# Mutating an antibody Fv against an archaeal ArnR1-like winged helix-turn-helix protein

Target: MQQRDRIYLVKDVLTRLVEQGELNQSTLVLYCRLNLTKHKEILDEMERNDFITKDESFNGKKLIITYNITENGIKFYKEILEPYEKFFPRKKIQE

Starting Fv: VH: EVKLEESGGGLVQPGGSMKLSCAASGFLFEFKYMDWVRQSPEKGLEWVAEIEYKPDGVAIHYAESVKGRFTVSRDDSKSSVYLQMNSLRAEDTGIYYCSGQVLRYWGQGTLVTVSA VL: QVVLTQSPGIMSASPGEKVTITCSASSSIDELYWFQQKPGTSPKLWIYSTYNTASGVPARFRGSGSGTSYSLTISRMEAEDAATYYCQQLSDNLYTFGGGTKLEIK

The two are predicted to dock like this:
């Protein structure tokens, strides 16, 4: 029953990119506790809305995917997401 | 814009030899890895060989099914990769594709038929 | 060497239907690739690194999985999606492919 609302998931991603700069996909998944089966669509949508960019490079034969935050992503984080969580902090759900 | 074009296929008898060529245009030598992949109705897609370009040498790998019979090579001056096939068998029949950048780019293929 | 087993071998789907094609690996692998092939053409990279659509691939396509179990999903079947799909993996410098799944439109 412990699921993050979409807005907090997006904020977690942008927070890590603001703090760390670019992150490869594996590290972003680890730091943000993502499940790519469920959450890849959200990352794709963030890219489509120009909040993040995706870059691809090879390390040997392995394709490494890295994410960066855009100016629009920083603006959305600072002007929308930070104020939103200040008034609507995440809560632990008890049942 | 990368284009790969295979040639040299045709009909050959069992035990015979054939040399395939793959000509590249565009940014060929940005690709460290060039591969040969073949396809038949019976076995589907099957990787055959790979050649890696390195400044101080090359690394070459073969599928077990062709090791000792096939030789992959490259000629940088002609922007080309080759597959020398010896001791051909009926099971080597198929369409042979040249592929680059870890199977990201593919040519149109050239048909090799090994039949009596 | 890693053997990839695709299921089903052949399937049909009506327009708008959700389609799932599976690929099982004989041992754990790090990631999986998918290729689309239509008759008379070479294979095209469709999904790379398990989750990522290649350039020009419609958003209705999704890849998923880990370990030994992987899937390609089409959220809503379109007539143009009729093709043969192959999974592919790379480990220890050996490329192996699944046997293919022929997807037909009803």
């Amino acid at each position: 029953m412990q699921q993050r609302d979409r807005i907090y998931l997006v904020k977690d991603v942008l927070t890590r990119l603001v703090e760390q700069g670019e992150l490869n996909q594996s590290t972003l998944v680890l730091y943000c506790r993502l499940n790519l089966t469920k959450h890849k669509e959200i990352l794709d949508e963030m890219e489509r809305n120009d909040f993040i960019t995706k870059d691809e490079s090879f390390n040997g034969k392995k394709l490494i995917i890295t994410y960066n935050i855009t100016e629009n992503g920083i603006k959305f984080y600072k002007e929308i997401l930070e104020p939103y969580e200040k008034f609507f902090p995440r809560k632990k759900i008890q049942e | 814009e990368v284009k790969l074009e295979e040639s040299g296929g045709g009909l050959v008898q069992p035990g015979g030899s054939m040399k395939l060529s793959c000509a590249a245009s565009g940014f060929l030598f940005e690709f460290k890895y060039m591969d040969w992949v073949r396809q038949s109705p019976e076995k589907g897609l099957e990787w055959v060989a790979e050649i890696e370009y390195k400044p101080d040498g090359v690394a070459i790998h073969y599928a077990e099914s062709v090791k000792g019979r096939f030789t992959v090579s490259r000629d940088d001056s002609k922007s080309s990769v080759y597959l020398q096939m010896n001791s051909l068998r009926a099971e080597d029949t198929g369409i042979y594709y040249c592929s680059g950048q870890v199977l990201r780019y593919w040519g149109q293929g050239t048909l090799v038929t090994v039949s009596a | 060497q890693v053997v990839l087993t695709q299921s089903p071998g052949i399937m049909s789907a009506s327009p708008g239907e959700k389609v799932t094609i599976t690929c099982s690996a004989s041992s754990s692998i790090d990631e999986l690739y998918w290729f689309q092939q239509k008759p008379g053409t070479s294979p095209k990279l469709w999904i790379y690194s398990t989750y990522n659509t290649a350039s020009g691939v419609p958003a209705r396509f999704r890849g998923s999985g880990s370990g030994t179990s992987y899937s390609l999903t089409i959220s809503r079947m379109e007539a143009e999606d009729a093709a043969t799909y192959y999974c592919q993996q790379l480990s220890d410098n050996l490329y192996t492919f699944g046997g293919g799944t022929k997807l037909e439109i009803k």

The site on this ArnR1-like protein spans helical residues L36, T37, K40 and E41, strand residues E56, F58, L63 and I65, and a loop carrying G60 and K61. The antibody's heavy chain (HC) meets F58 and the loop. Its light chain (LC) reaches the helical patch, the strands and K61.

Antibody residues carry HC or LC and are numbered sequentially along each chain. Every structure and binding outcome here is computed, not measured. Each step mutates the working design, the best so far.

## Step 1: LC S49->L + LC Y95->V

Problem: LC S49 in CDR-L2 grazes target L63 and I65, and LC Y95 in CDR-L3 grazes target K61. Is the variant predicted to retain, exceed or fall short of the working design's binding?

Solution: It falls short and is dropped. With no reliable pose, the contacts cannot explain the loss.

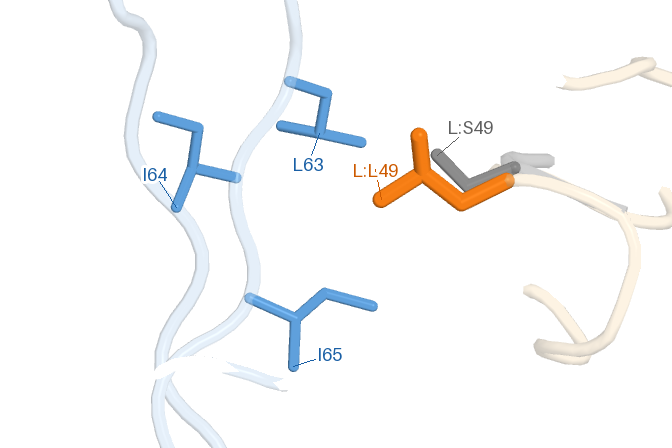
LC S49->L near target L63, I64 and I65, with the old side chain gray, the new one orange and target residues blue. Only one of the repeated predictions is pictured each time, with dashes for its possible hydrogen bonds; a bond that most other predictions lack is treated as absent in the text.

## Step 2: HC E50->D + LC Y95->H

Problem: HC E50 in CDR-H2 forms a salt bridge with target K61, which LC Y95 only brushes. Suppose both mutations were present. Would the modelled Fv become a poorer binder?

Solution: No, about as good as before, so the working design stays. HC D50 keeps the bridge, HC D35 adds another, and LC H95 hydrogen-bonds to the lysine while LC N93 lets go. The rearranged partners may roughly balance out.

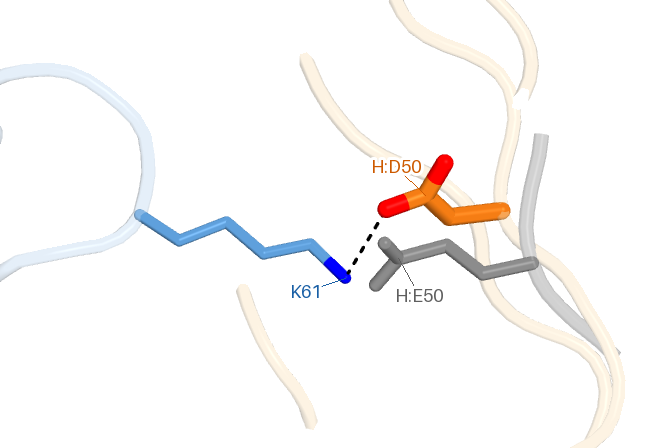
HC E50->D beside target K61.

## Step 3: HC R104->K + LC Y51->H

Problem: HC R104 in CDR-H3 lightly touches target F58 and L63. LC Y51 in CDR-L2 rests against target L36 and K40. Is the variant predicted to bind worse?

Solution: Yes, worse, and it is discarded. Its placement is uncertain. A smaller, more polar histidine may cover the leucine poorly, but either mutation could be responsible.

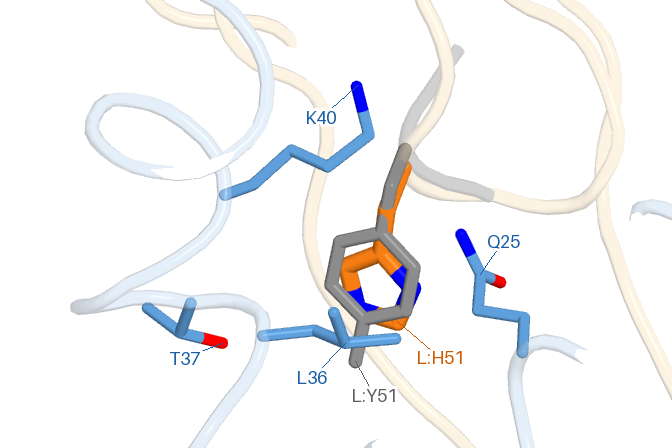
LC Y51->H with target Q25, L36, T37 and K40.

## Step 4: HC Y33->W

Problem: HC Y33 in CDR-H1 lies against target G60 and K61. Assess whether the variant is likely to gain or lose predicted affinity.

Solution: Likely to lose it, so tyrosine stays. No dependable pose emerges. The larger indole may fit the loop awkwardly in this version of the Fv.

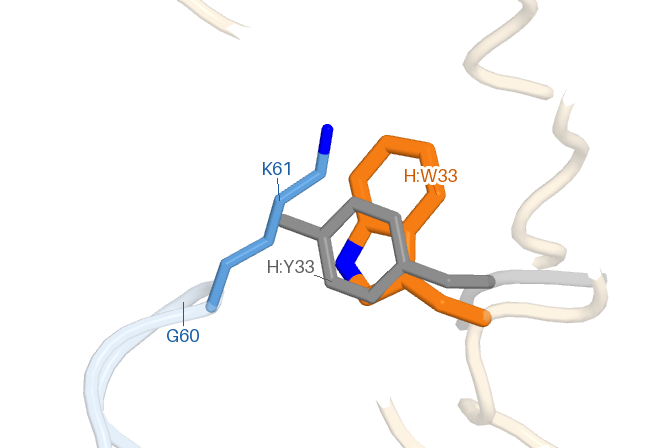
HC Y33->W beside target G60 and K61.

## Step 5: HC V102->L + HC R104->N

Problem: In CDR-H3, HC V102 contacts target F58 and K61, while HC R104 skims target F58 and L63. Does modelled binding retain, exceed or fall short of its current level?

Solution: It falls short, and neither mutation is kept. Asparagine offers little to a hydrophobic patch and leucine adds bulk, but without a trustworthy pose both explanations are guesses.

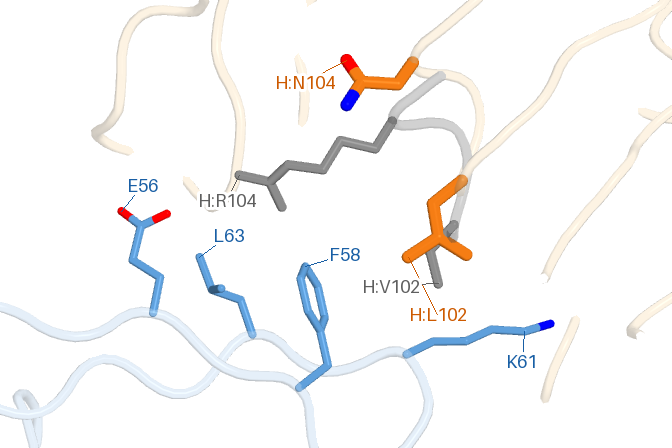
HC V102->L + HC R104->N with target E56, F58, K61 and L63.

## Step 6: HC E50->D + LC L90->I

Problem: HC E50 pairs with the charge of target K61, and LC L90 in CDR-L3 leans on the same lysine. Would these mutations make a poorer predicted binder?

Solution: Yes, a poorer one, with no settled pose, and it is set aside. Aspartate was tolerated in step 2, so suspicion falls on isoleucine's different branching, although the aspartate may have needed LC H95.

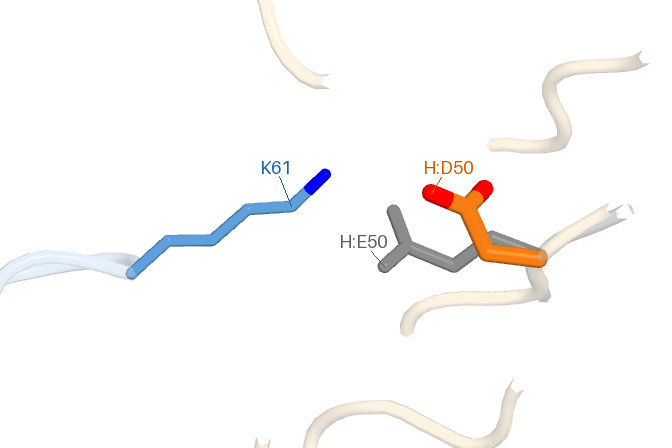
HC E50->D near target K61, with the variant overlaid on the earlier design's pose.

## Step 7: LC Y48->D + LC Y95->E

Problem: Framework residue LC Y48 hydrogen-bonds to target E56 and nestles against it and L63. LC Y95 sits at the edge of target K61. Is the variant expected to bind worse?

Solution: Yes, worse, so both tyrosines remain. The complex cannot be placed reliably. Aspartate removes a ring and could repel target E56, though LC E95 may also contribute.

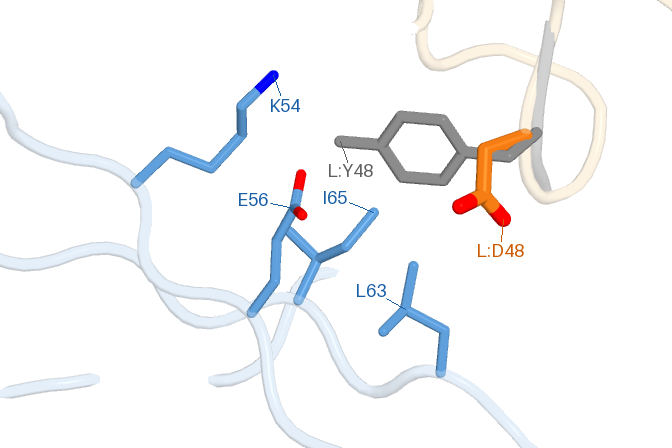
LC Y48->D with target K54, E56, L63 and I65, the variant overlaid on the earlier design's pose.

## Step 8: HC R104->Y

Problem: HC R104 makes only glancing contact with target F58 and L63. Assess whether predicted affinity is likely to rise or fall.

Solution: Likely to rise, and this becomes the working design. HC Y104 settles against both residues. LC N52 gains a hydrogen bond to target Q25, while HC V102 loses touch with target F58. An aromatic ring probably suits this hydrophobic patch better than charged or small polar side chains.

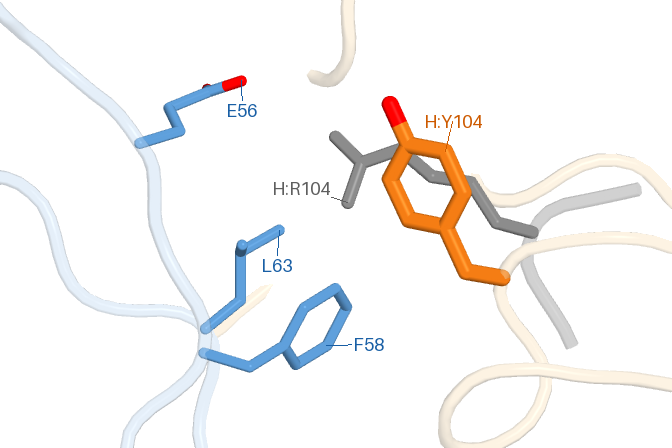
HC R104->Y with target E56, F58 and L63.

## Step 9: HC Y33->D

Problem: HC Y33 covers target G60 and K61. Does the variant retain, exceed or fall short of the working design's predicted binding?

Solution: It falls far short and is rejected, with no credible pose. An acid near a lysine looks attractive, but the loop probably depends on the broad surface of a ring.

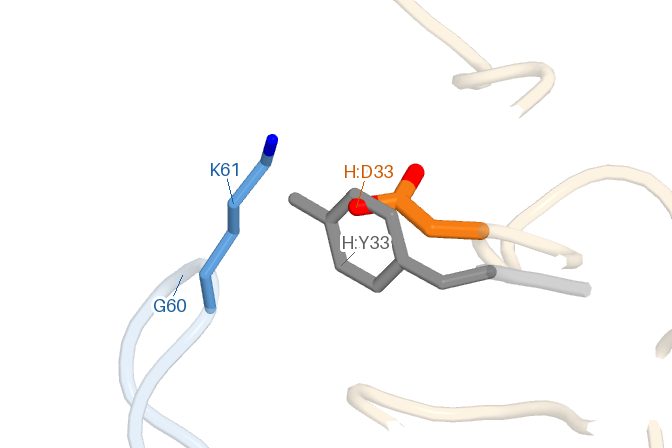
HC Y33->D beside target G60 and K61.

## Step 10: LC Y51->F + LC T53->Q

Problem: LC Y51 now rests on target L36 and T37. LC T53, also in CDR-L2, has no consistent target contact. With both mutations, would the modelled Fv bind more poorly?

Solution: No, better, and both enter the working design. LC F51 stays on target L36 but leaves T37, and LC Q53 hydrogen-bonds to target K40. Glutamine's longer reach and phenylalanine's nonpolar ring could each help; their shares are unknown.

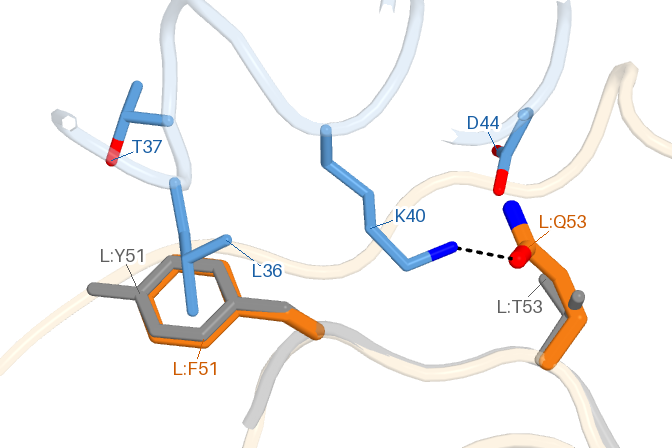
LC Y51->F + LC T53->Q with target L36, T37, K40 and D44.

## Step 11: HC Y33->W + HC V102->P

Problem: HC Y33 and HC V102 both press against target K61. Is the variant predicted to bind worse?

Solution: No, about equally, and the working design is unchanged. Both new residues still contact the lysine. Tryptophan alone lost ground in step 4, so the proline or the mutations adopted since may accommodate it or offset its cost.

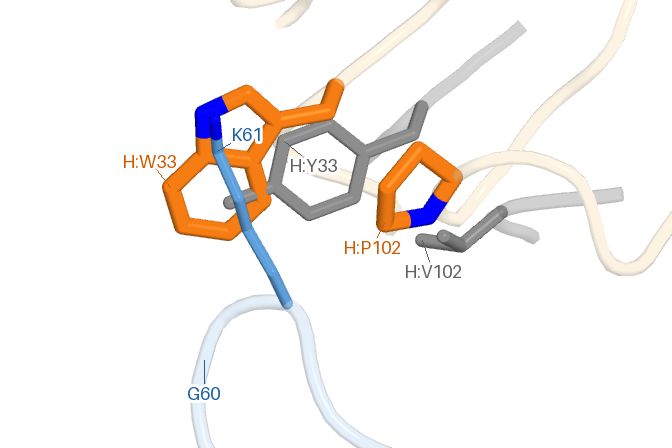
HC Y33->W + HC V102->P near target G60 and K61.

## Step 12: LC S49->N + LC N52->S

Problem: LC S49 brushes target L63. LC N52 in CDR-L2 hydrogen-bonds to target Q25 and lies against K40 and I65. Assess the likely change in computed affinity.

Solution: Likely a large loss, so neither is kept. The pose is unresolved. Serine may be too short to replace the asparagine's contacts, and a larger residue at LC 49 may crowd the interface, which would also fit step 1.

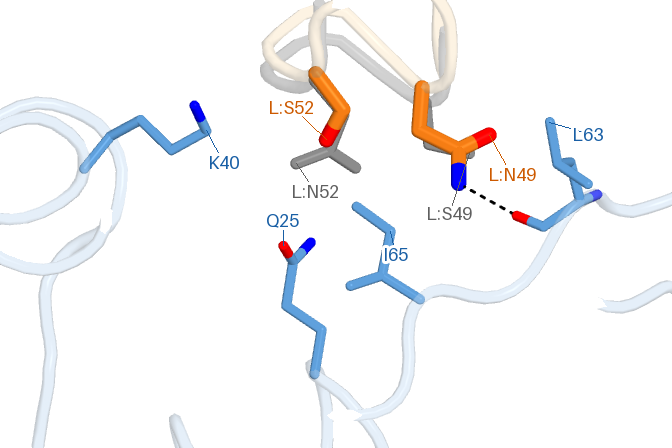
LC S49->N + LC N52->S with target Q25, K40, L63 and I65.

## Step 13: LC F51->I + LC L90->I

Problem: LC F51 sits on target L36, and LC L90 on target K61. Does predicted binding retain, exceed or fall short of its current level?

Solution: It falls far short, and the pair is dropped. LC I51 still meets the leucine, but LC I90 has no lasting target contact. That lost support may matter, as step 6 also suggests, though removing the ring could hurt too.

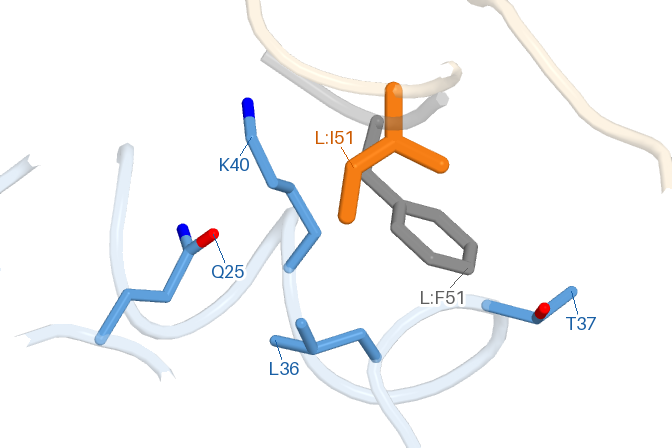
LC F51->I with target Q25, L36, T37 and K40.

## Step 14: LC Y48->N

Problem: LC Y48 hydrogen-bonds to target E56 and lies across E56, L63 and I65. Would this mutation make a poorer predicted binder?

Solution: Yes, a far poorer one, so tyrosine stays. No convincing pose is found. Asparagine can form hydrogen bonds but probably lacks the reach and nonpolar surface needed here.

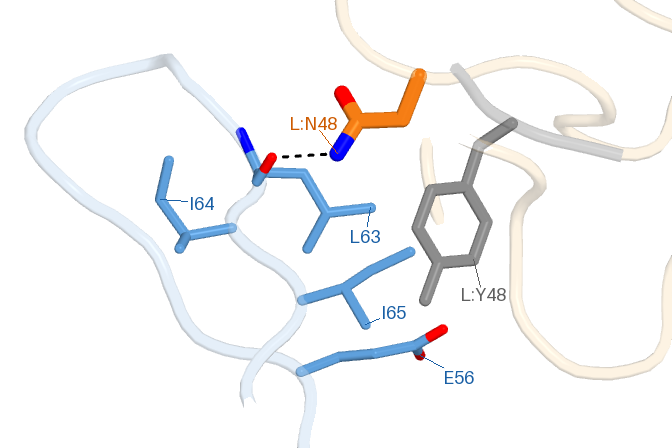
LC Y48->N with target E56, L63, I64 and I65.

## Step 15: HC F29->S + HC V102->P

Problem: HC F29 in CDR-H1 has no regular target contact, while HC V102 touches target K61. Is the variant expected to bind worse?

Solution: No, better, and both join the working design. HC S29 makes no regular contact either, and HC P102 stays against the lysine, so the contacts do not explain the gain. Proline may stiffen CDR-H3 or serine may alter CDR-H1, but neither is tested alone.

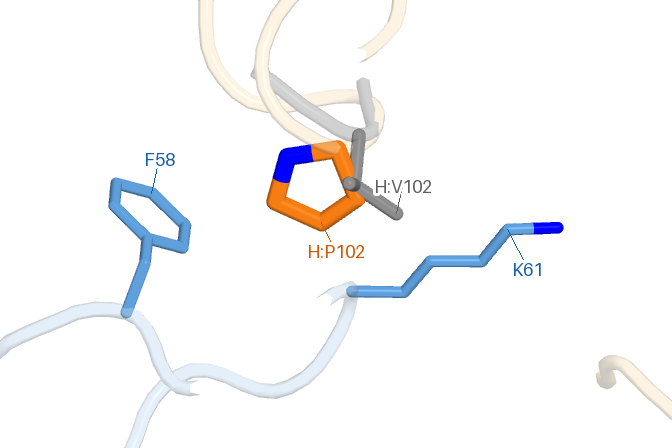
HC V102->P with target F58 and K61.

## Step 16: LC Y48->G

Problem: LC Y48 hydrogen-bonds to target E56 and covers L63 and I65. Assess whether modelled affinity is likely to rise or fall.

Solution: Likely to fall sharply, and the working design stands. The pose is unreliable. Glycine removes both ring and hydroxyl, which probably work together, since aspartate and asparagine also fail to replace them.

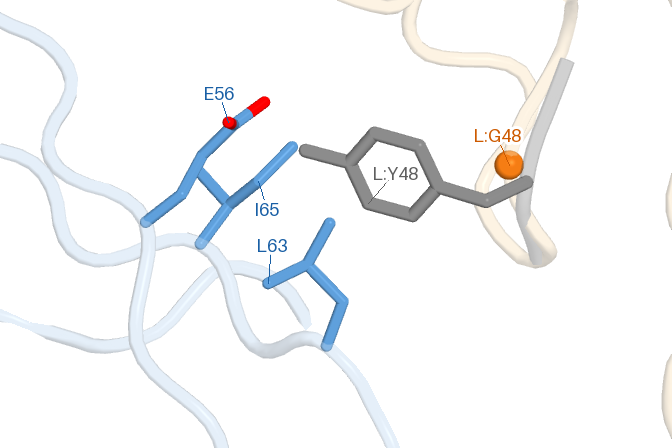
LC Y48->G with target E56, L63 and I65, the variant overlaid on the earlier design's pose.

## The resulting design

The best design carries HC F29->S + HC V102->P + HC R104->Y + LC Y51->F + LC T53->Q. It is predicted to bind far better than the starting Fv, with moderate confidence in the interface.

Final Fv: VH: EVKLEESGGGLVQPGGSMKLSCAASGFLSEFKYMDWVRQSPEKGLEWVAEIEYKPDGVAIHYAESVKGRFTVSRDDSKSSVYLQMNSLRAEDTGIYYCSGQPLYYWGQGTLVTVSA VL: QVVLTQSPGIMSASPGEKVTITCSASSSIDELYWFQQKPGTSPKLWIYSTFNQASGVPARFRGSGSGTSYSLTISRMEAEDAATYYCQQLSDNLYTFGGGTKLEIK

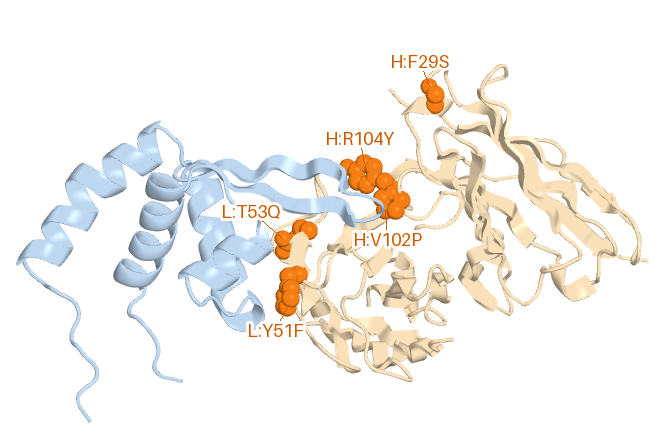
The whole final complex, with the target pale blue, the Fv pale orange and side chains that differ from the start as orange spheres.

## What this target wants

The predictions favor aromatic cover on the target's strands. Tyrosine at HC 104 covers target F58 and L63, with HC Q101 also against F58. Tyrosine at LC 48 spans target L63 and I65 while hydrogen-bonding to E56.

Around target K61, they favor charge pairing from HC E50, a hydrogen bond from LC N93, and packing from HC Y33 and HC P102. On the helices, the favored arrangement has LC F51 against target L36, amides at LC N52 and LC Q53 reaching target Q25 and K40, and LC R62 pairing with target E41.

The predictions argue most clearly against shrinking LC Y48 or replacing the HC 33 ring with aspartate. Enlarging LC S49, shortening LC N52, putting histidine or isoleucine at LC 51, and putting isoleucine at LC 90 also look unfavorable, though that evidence comes only from paired mutations.